# Design review: a minibinder for a Caryophanon macro domain-containing protein

The starting design was a 64-residue minibinder that laid two helices across a mostly helical surface of its target, a macro domain-containing protein from Caryophanon.

Target sequence, possibly one domain of the protein: MPYEFVNTPIEQMSVEAIVNPTNMFMQFSEGLSARLSECAGPAMQQDCTKLAPLHADEILITQGYNLPAKWVLHVLVPQWIEQGEEAISLCYARILQDAVTQRIHSLAMPLLCCEQVGFPKERSRQLATEVMDVFLRKHPTLHIYITDEQTPSA

Starting design: NPSDEGKTPEQIRIGRRIDALLDFRDAAMDANARQPLSASVKRLNTARVDAAILEALALYRRLQ

A model of the two together, with the target as the first chain:
Amino acid sequence: MPYEFVNTPIEQMSVEAIVNPTNMFMQFSEGLSARLSECAGPAMQQDCTKLAPLHADEILITQGYNLPAKWVLHVLVPQWIEQGEEAISLCYARILQDAVTQRIHSLAMPLLCCEQVGFPKERSRQLATEVMDVFLRKHPTLHIYITDEQTPSA
Amino acid sequence: NPSDEGKTPEQIRIGRRIDALLDFRDAAMDANARQPLSASVKRLNTARVDAAILEALALYRRLQ
Repeated sequence: MPYEFVNTPIEQMSVEAIVNPTNMFMQFSEGLSARLSECAGPAMQQDCTKLAPLHADEILITQGYNLPAKWVLHVLVPQWIEQGEEAISLCYARILQDAVTQRIHSLAMPLLCCEQVGFPKERSRQLATEVMDVFLRKHPTLHIYITDEQTPSA
Repeated sequence: NPSDEGKTPEQIRIGRRIDALLDFRDAAMDANARQPLSASVKRLNTARVDAAILEALALYRRLQ
């Protein structure tokens, strides 16, 4: 399987890249972003603050700092309330495309759901699976870990 | 296409359209990454890629 669901917290994943869904100003003050910032050390927040704002059509790549991952892909959380759930699917697709463009072979990303995005978890899982099924038709060497800390195992 | 075994002609056509849309996406995003395009041109390419992705997903759902 080119993708799998794991219970490992994303900040502990020893992969080439991890995904940080964040706000436009890249303020890592709550939730997953706060955990990443804490583990990465203060330089990640300091560098990202200089590069804000983060636009919907871009992904910012930084080094992993003190994280086990080599790279961090910072992405703006999807504006799905105004744009519909297609914004969730497009966000997943853009992440996978950027990983391919950057020649990343192992990627960990969270489900875009819950209070950070305000989107139902089970629907986000369905959309992520659908995007990966379509996308990986052309990119079989990219291995993806979906971190789902609320579910022990898929 | 070697993956066509057991598929109807419509399923083969849909799969080929999906592949064409993904090939278009790969080329457009590679151009955004490697060519000295203006921000507005990059946004236009991204919008075209987004449309291609959404069409590919809709077609994929028809194969389910």

On the binder's first helix, D19 and D23 formed salt bridges with target R137 and K138, while L22 rested against target V134 and K138. Binder R25 and M29 met target Q97, with R25 also reaching target F135, and binder D26 hydrogen-bonded to target H139. Along the second helix, I53, L54 and L57 covered a largely hydrophobic patch including target L90, A93, V131 and V134. At its rim, binder D50, Y60 and R61 engaged target R94, D133 and E130, respectively.

All structures and binding effects described here were computed, and none was measured. Each design added binder mutations to the baseline, meaning the best design up to that point, and was compared with it.

## Y to R at position 60, R to K at position 61

Predicted affinity decreased sharply with these two second-helix mutations. Binder Y60 had lain against target E130, D133 and V134; arginine bridged to D133 and still touched V134, but left E130. Binder K61 lacked the former salt bridge to target E130 and sat near the positively charged target R123. Lost packing and charge repulsion may both have contributed.

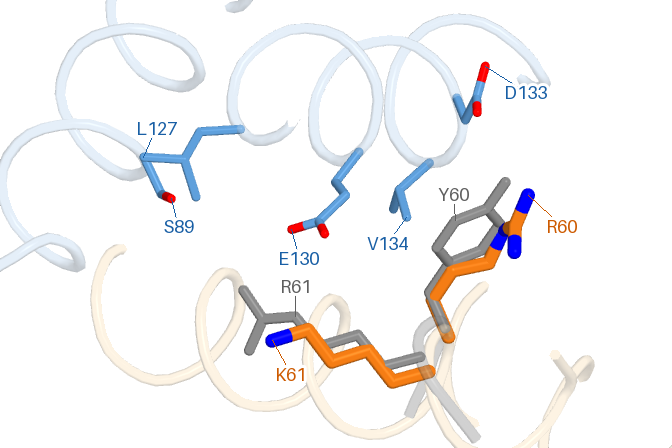
Y to R at position 60 and R to K at position 61, with old side chains gray, new ones orange, and target residues, including E130 and D133, blue. The close-ups each come from a single predicted structure, whose polar contacts are dashed; the text counts only contacts that most of the models share.

## D to N at positions 19 and 26, M to K at position 29

These first-helix mutations were expected to reduce affinity greatly. The original residues had contacted target R137, H139 and Q97, respectively, but the mutant could not be placed reliably. Removing two acids and adding a lysine plausibly suited this basic region poorly.

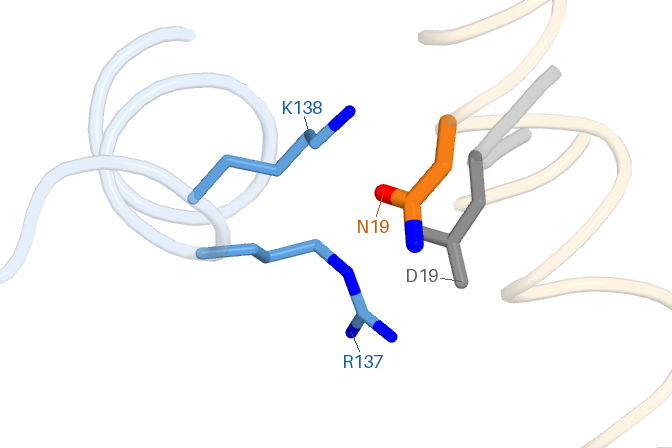
D to N at position 19, beside target R137 and K138.

## D to E at position 23, R to Y at position 43, L to Y at position 54

A large decrease in predicted affinity followed the introduction of glutamate and two tyrosines. In the baseline, binder D23 paired with target K138, R43 grazed target D57, and L54 lay against target E86 and L90. No dependable binding arrangement emerged, so the cause remained unresolved.

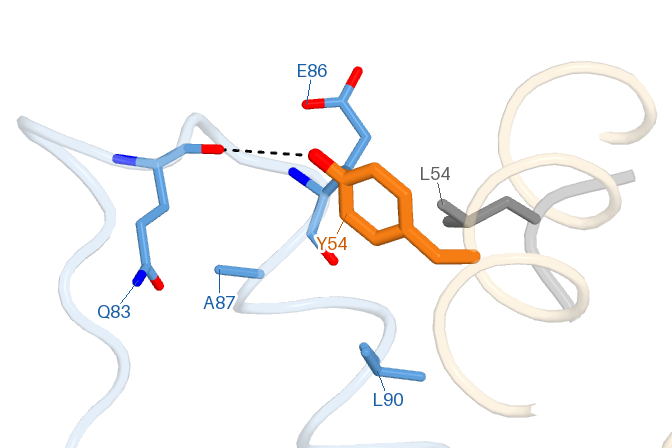
L to Y at position 54, near target E86 and L90.

## D to N at position 23, D to A at position 26, L to M at position 57

Together, these three mutations lowered predicted affinity. Binder N23 and A26 made no lasting contacts where the aspartates had held target K138 and H139. Binder M57 kept target E130 and V131 but exchanged V134 for S89. The missing polar bonds were a likely, though unisolated, cause.

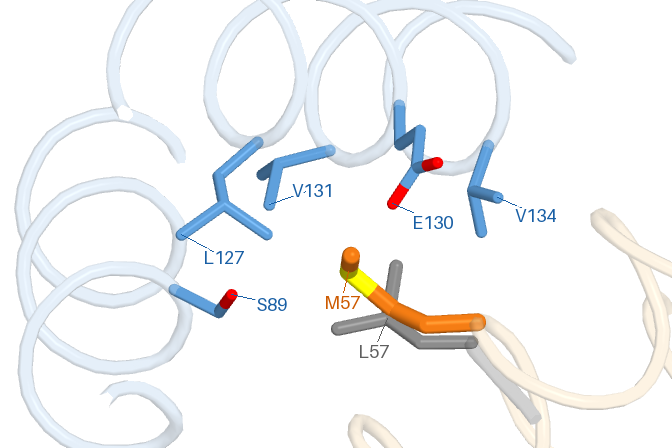
L to M at position 57, among target S89, E130, V131 and V134.

## D to Y at position 23, T to I at position 46

With tyrosine and isoleucine at these positions, predicted affinity fell steeply. Binder T46 had only brushed target D57, whereas D23 had supplied a salt bridge to target K138 that tyrosine could not reproduce. That made position 23 the likelier culprit, although the modelled complex was too uncertain to interpret.

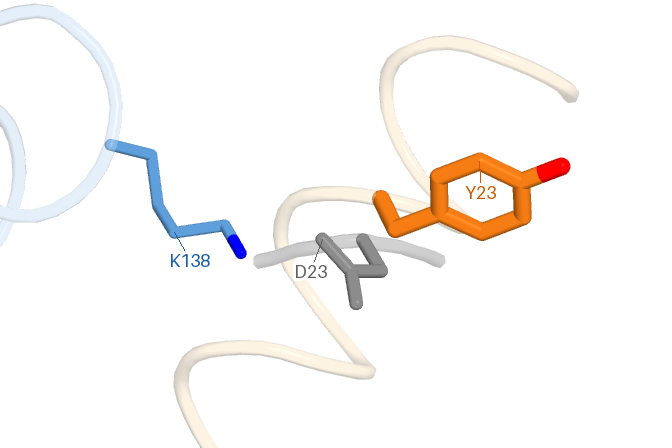
D to Y at position 23, overlaid on the earlier design's pose beside target K138.

## T to V at position 46, I to V at position 53

Two valines on the second helix increased predicted affinity, and this design became the baseline. Binder V46 still only grazed target D57, and V53 retained isoleucine's contacts with target L90 and A93. Binder R25 gained a hydrogen bond to the backbone of target A93. The smaller residue at 53 may have let the helices settle better, but neither valine was tested alone.

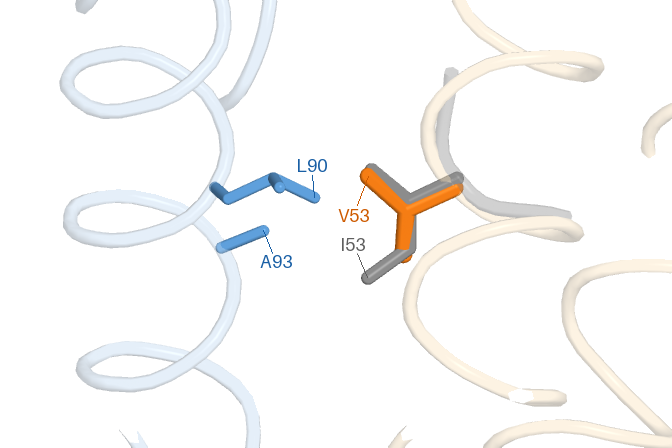
I to V at position 53, against target L90 and A93.

## D to N at position 26

Asparagine at 26, on its own, was expected to reduce affinity. It hydrogen-bonded to target Q97 instead of H139, and binder R34 lost a hydrogen bond to the backbone of target T101. Because the two side chains are nearly the same size, the result suggested that aspartate's charge or its pair of acceptor oxygens mattered.

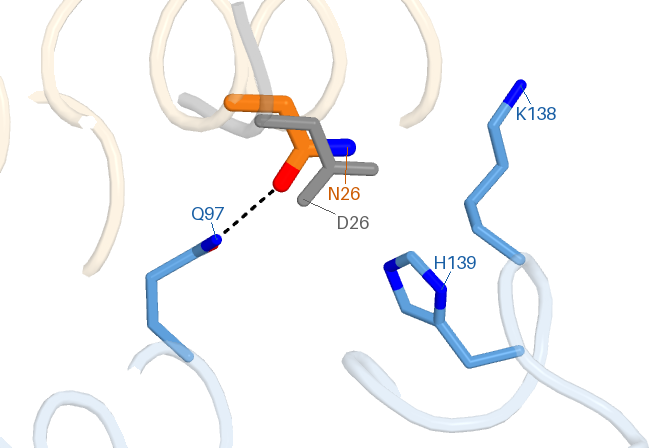
D to N at position 26, with target Q97, K138 and H139.

## L to S at position 22, L to F at position 57

Replacing these two leucines left predicted affinity about the same, and the baseline stood. Binder S22 gave up target V134 and scarcely reached K138, while F57 contacted target S89, E130 and V131 but no longer V134. Binder D26 gained a hydrogen bond to target Q97, and R25 lost its packing there and its bond to target A93. Gains and losses may have cancelled.

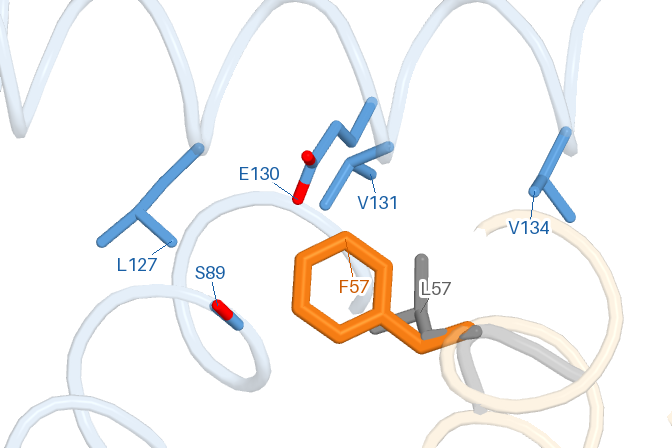
L to F at position 57, among target S89, E130, V131 and V134.

## R to Q at position 25

Glutamine at 25 was expected to enhance affinity and was carried forward. Arginine had touched target A93, Q97 and F135, hydrogen-bonding to the first two; glutamine simply rested against Q97. Binder D26 switched its hydrogen bond from target H139 to Q97. The contacts did not readily explain the gain, though a neutral residue may have avoided the cost of partly burying a charge.

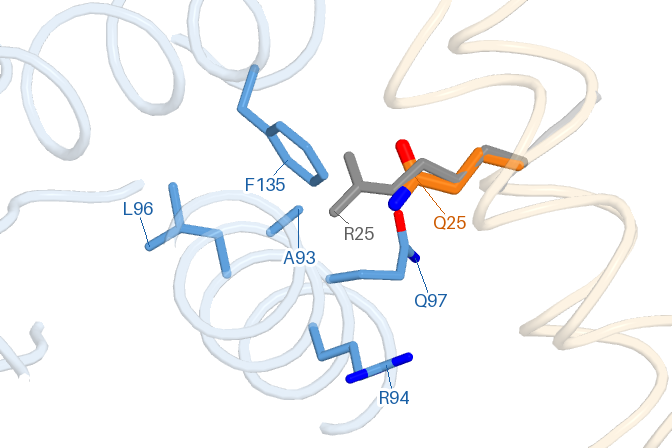
R to Q at position 25, near target A93, Q97 and F135.

## L to Y at position 54

Predicted affinity decreased when tyrosine alone was introduced at 54. Leucine had contacted both target E86 and L90, whereas tyrosine kept only E86. In this setting the larger, more polar ring apparently fitted less well against the hydrophobic patch.

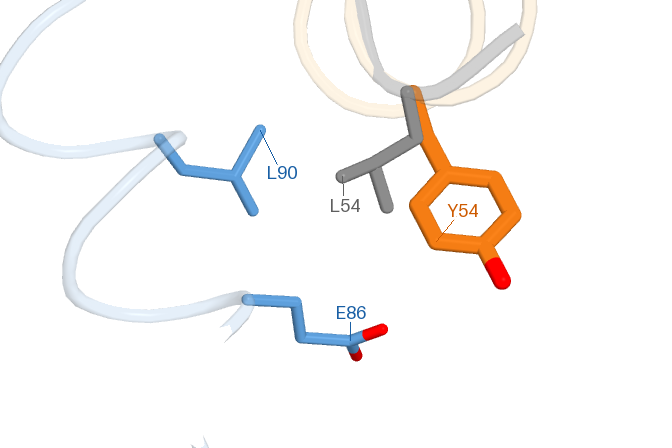
L to Y at position 54, beside target E86 and L90.

## D to Y at position 23, L to Y at position 54

This pair of tyrosines was expected to reduce affinity severely. Binder Y54 touched target E86 and L90 as leucine had, but Y23 found no stable partner to replace the salt bridge with target K138. The binder shifted, bringing its L37 against target I61, W71 and Q102, while its L22 left target K138. This suggested that D23 helped hold the first helix in register.

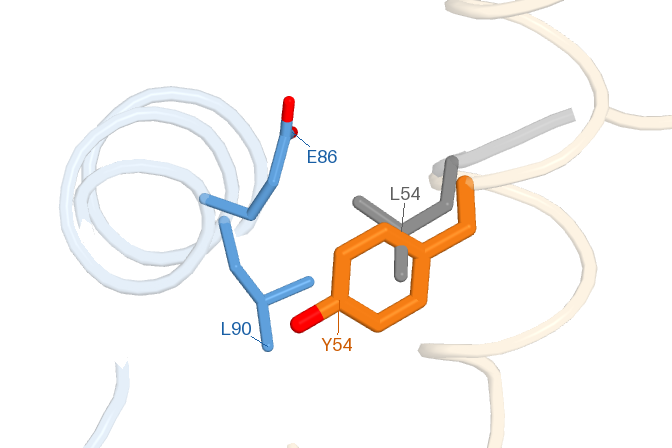
L to Y at position 54 in the double mutant, with target E86 and L90.

## L to K at position 22

Lysine at 22 caused a large drop in predicted affinity. Where leucine had covered target V134 and K138, lysine lay against F135 and hydrogen-bonded to Q97 and H139. The binder moved, losing the hydrogen bonds from its G15 to target R137 and from its R34 to target T101. A positive charge was probably ill suited to a hydrophobic spot bordered by basic residues.

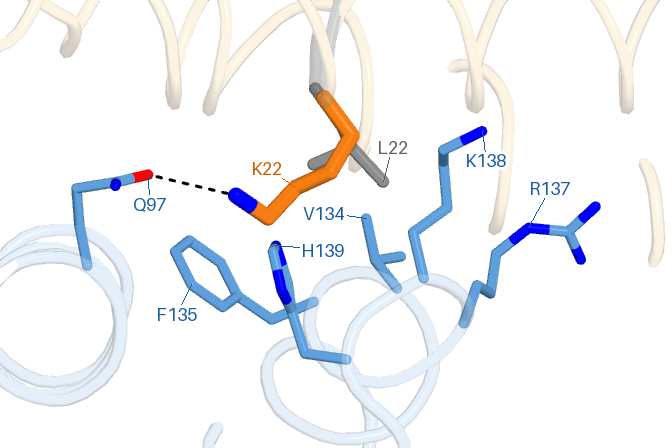
L to K at position 22, among target Q97, V134, F135, K138 and H139.

## A to S at position 20, Q to M at position 25, L to R at position 44

Predicted affinity increased with these three mutations, and all entered the baseline. Binder M25 packed against target F135, where glutamine had met Q97. Binder L22 also gained target F135 and D26 regained target H139, although L57 lost target V134. Positions 20 and 44 had no persistent target contact before or after. Better hydrophobic coverage of F135 was a plausible explanation, but methionine's contribution was not isolated.

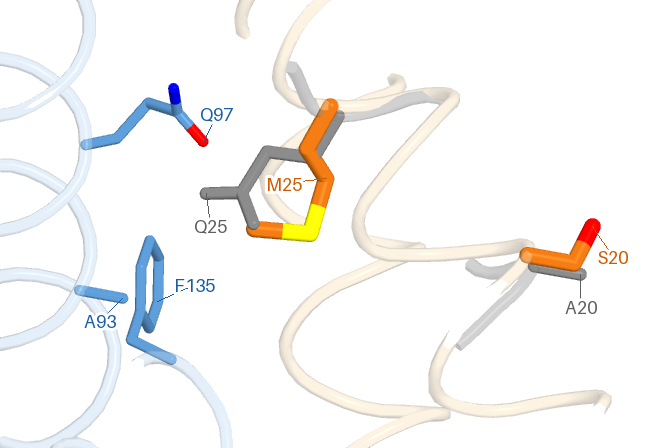
Q to M at position 25 and A to S at position 20, with target A93, Q97 and F135.

## Y to F at position 60

Phenylalanine at 60 made little difference to predicted affinity and was not adopted. The ring still lay against target E130, D133 and V134, losing only the hydrogen bond to D133. Aromatic packing therefore seemed more important here than the hydroxyl.

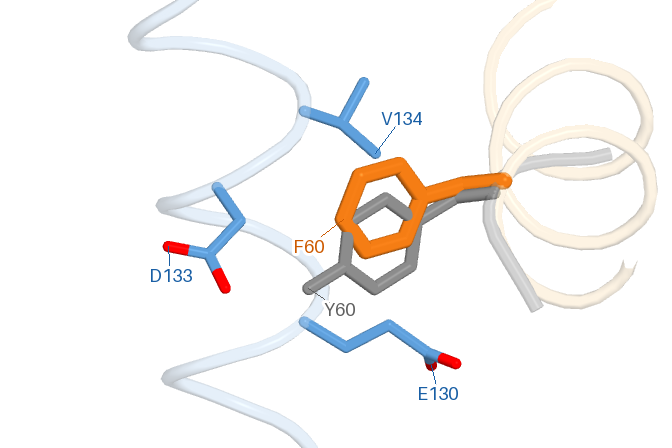
Y to F at position 60, against target E130, D133 and V134.

## D to E at position 50, L to Y at position 54, A to L at position 56

Enlarging these three second-helix residues left predicted affinity essentially unchanged, so the baseline remained. Binder E50 preserved the contact with target L90 and salt bridge to R94, and Y54 kept target E86 and L90. Binder L56 packed against target V134, which alanine had hardly reached, and R61 gained a salt bridge to target E86. These additions may have offset a cost from tyrosine.

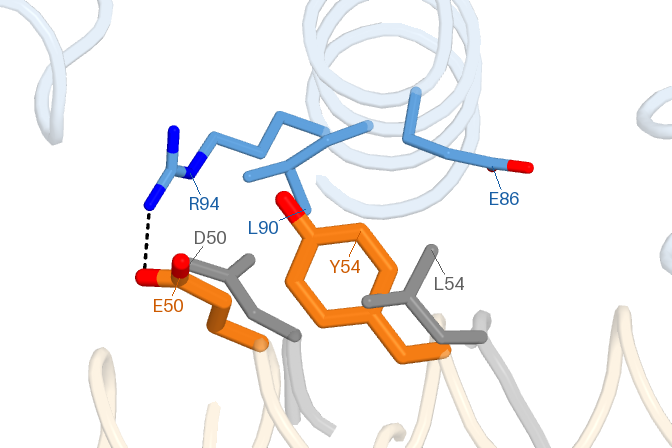
D to E at position 50 and L to Y at position 54, with target E86, L90 and R94.

## D to N at position 26, D to P at position 30

Replacing both aspartates was expected to reduce affinity greatly. Binder N26 kept the hydrogen bond to target Q97 but lost H139, while P30, like aspartate, only skimmed target T101. The binder shifted, and its R34 lost the bond to that threonine's backbone. Proline, which lacks a backbone hydrogen-bond donor, may have disturbed the first helix and compounded asparagine's cost.

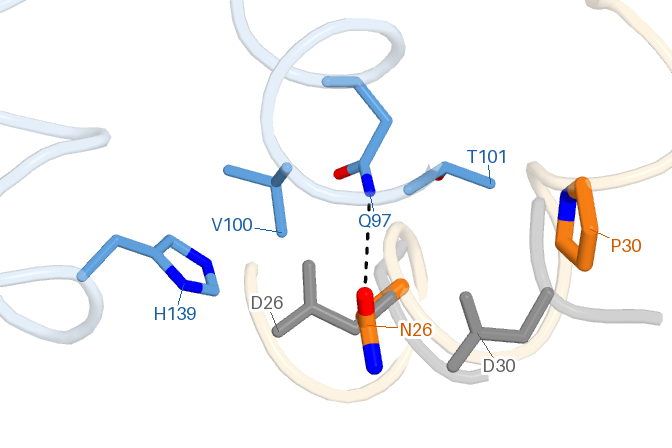
D to N at position 26 and D to P at position 30, near target Q97, T101 and H139.

## R to K at position 43, V to E at position 46

Predicted affinity held roughly steady with lysine and glutamate here, and neither was kept. Both original residues had made glancing contact with target D57, and neither replacement engaged the target consistently. This stretch of the second helix appeared peripheral.

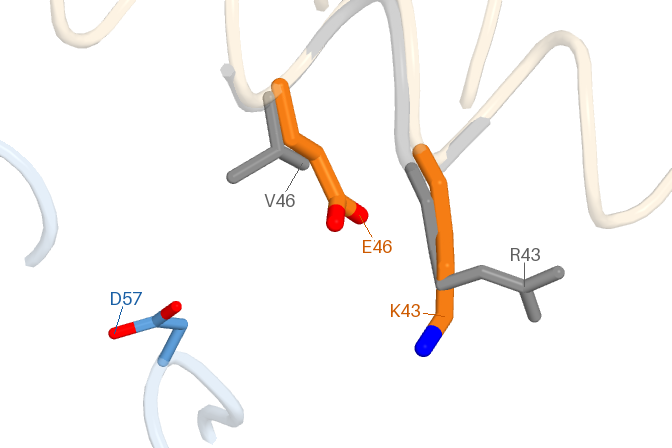
R to K at position 43 and V to E at position 46, with target D57.

## L to Y at position 22, V to T at position 53

These two hydroxyl-bearing replacements decreased predicted affinity. Binder Y22 retained target V134, F135 and K138, and T53 retained target L90 and A93, but M25 lost its contact with target F135. Tyrosine may have crowded the methionine, or threonine may have been too polar for its hydrophobic surroundings.

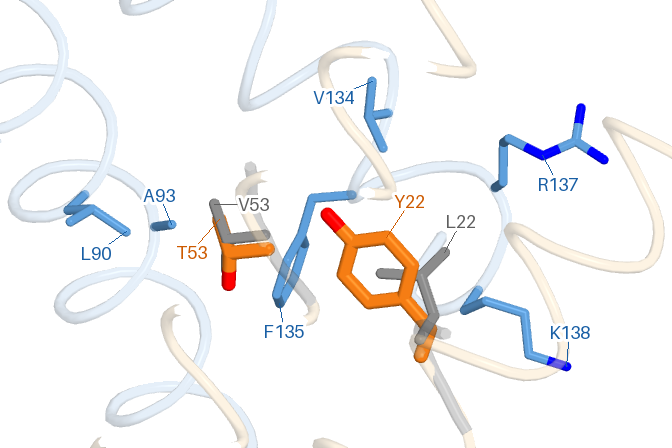
L to Y at position 22 and V to T at position 53, with target L90, A93, V134 and F135.

## M to F at position 25, R to Q at position 61

Phenylalanine and glutamine together brought a steep decrease in predicted affinity. Binder F25 kept target F135 and added Q97, but L22 lost target F135 and G15 lost its bond to target R137. Binder Q61 had no salt bridge to target E130 and hardly touched it. Either crowding around F135 or the missing charge pair could have been responsible.

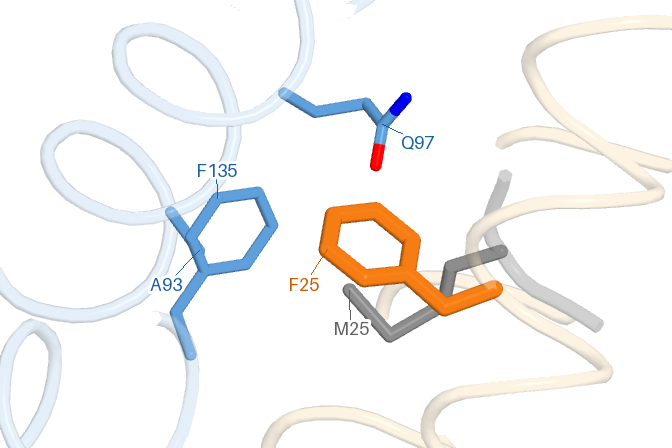
M to F at position 25, near target A93, Q97 and F135.

## The best design and what the predictions favored

The best design combined A to S at position 20, R to M at position 25 (by way of glutamine), L to R at position 44, T to V at position 46 and I to V at position 53. Its predicted affinity was far higher than the starting design's, and its interface was modelled with confidence.

Final sequence: NPSDEGKTPEQIRIGRRIDSLLDFMDAAMDANARQPLSASVKRRNVARVDAAVLEALALYRRLQ

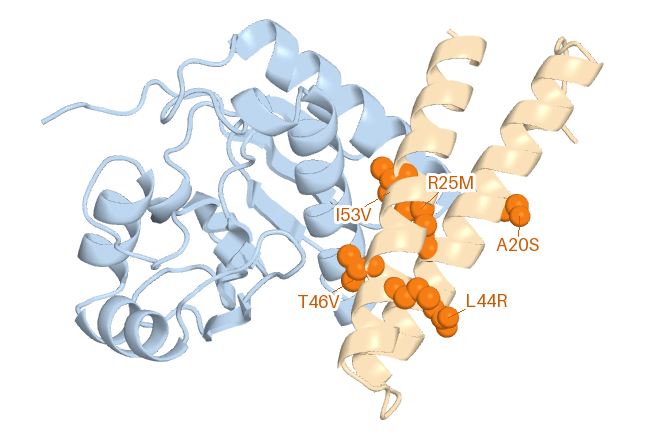
The whole final complex, with the target pale blue, the binder pale orange and side chains that differ from the start as orange spheres.

The predictions favored a hydrophobic center built from moderately sized side chains. On the first helix, binder L22 and M25 shared target F135. On the second, V53 and L54 covered target L90, and L57 met target V131. Position 60 accepted either tyrosine or phenylalanine against target E130, D133 and V134.

Around that center, the predictions favored complementary polar partners: binder D19 and D23 for target R137 and K138, binder D26 for target Q97 and H139, an acid at 50 for target R94, and arginine at 61 for target E130. Of these, only position 26 was mutated alone, so support for the others was less direct. Binder positions 43 and 46 tolerated some variation.

The changes to avoid, according to the predictions, were lysine at 22, asparagine at 26 and tyrosine alone at 54. Combined mutations also argued against removing the acids at 19 and 23, replacing arginine at 61, or putting proline into the first helix.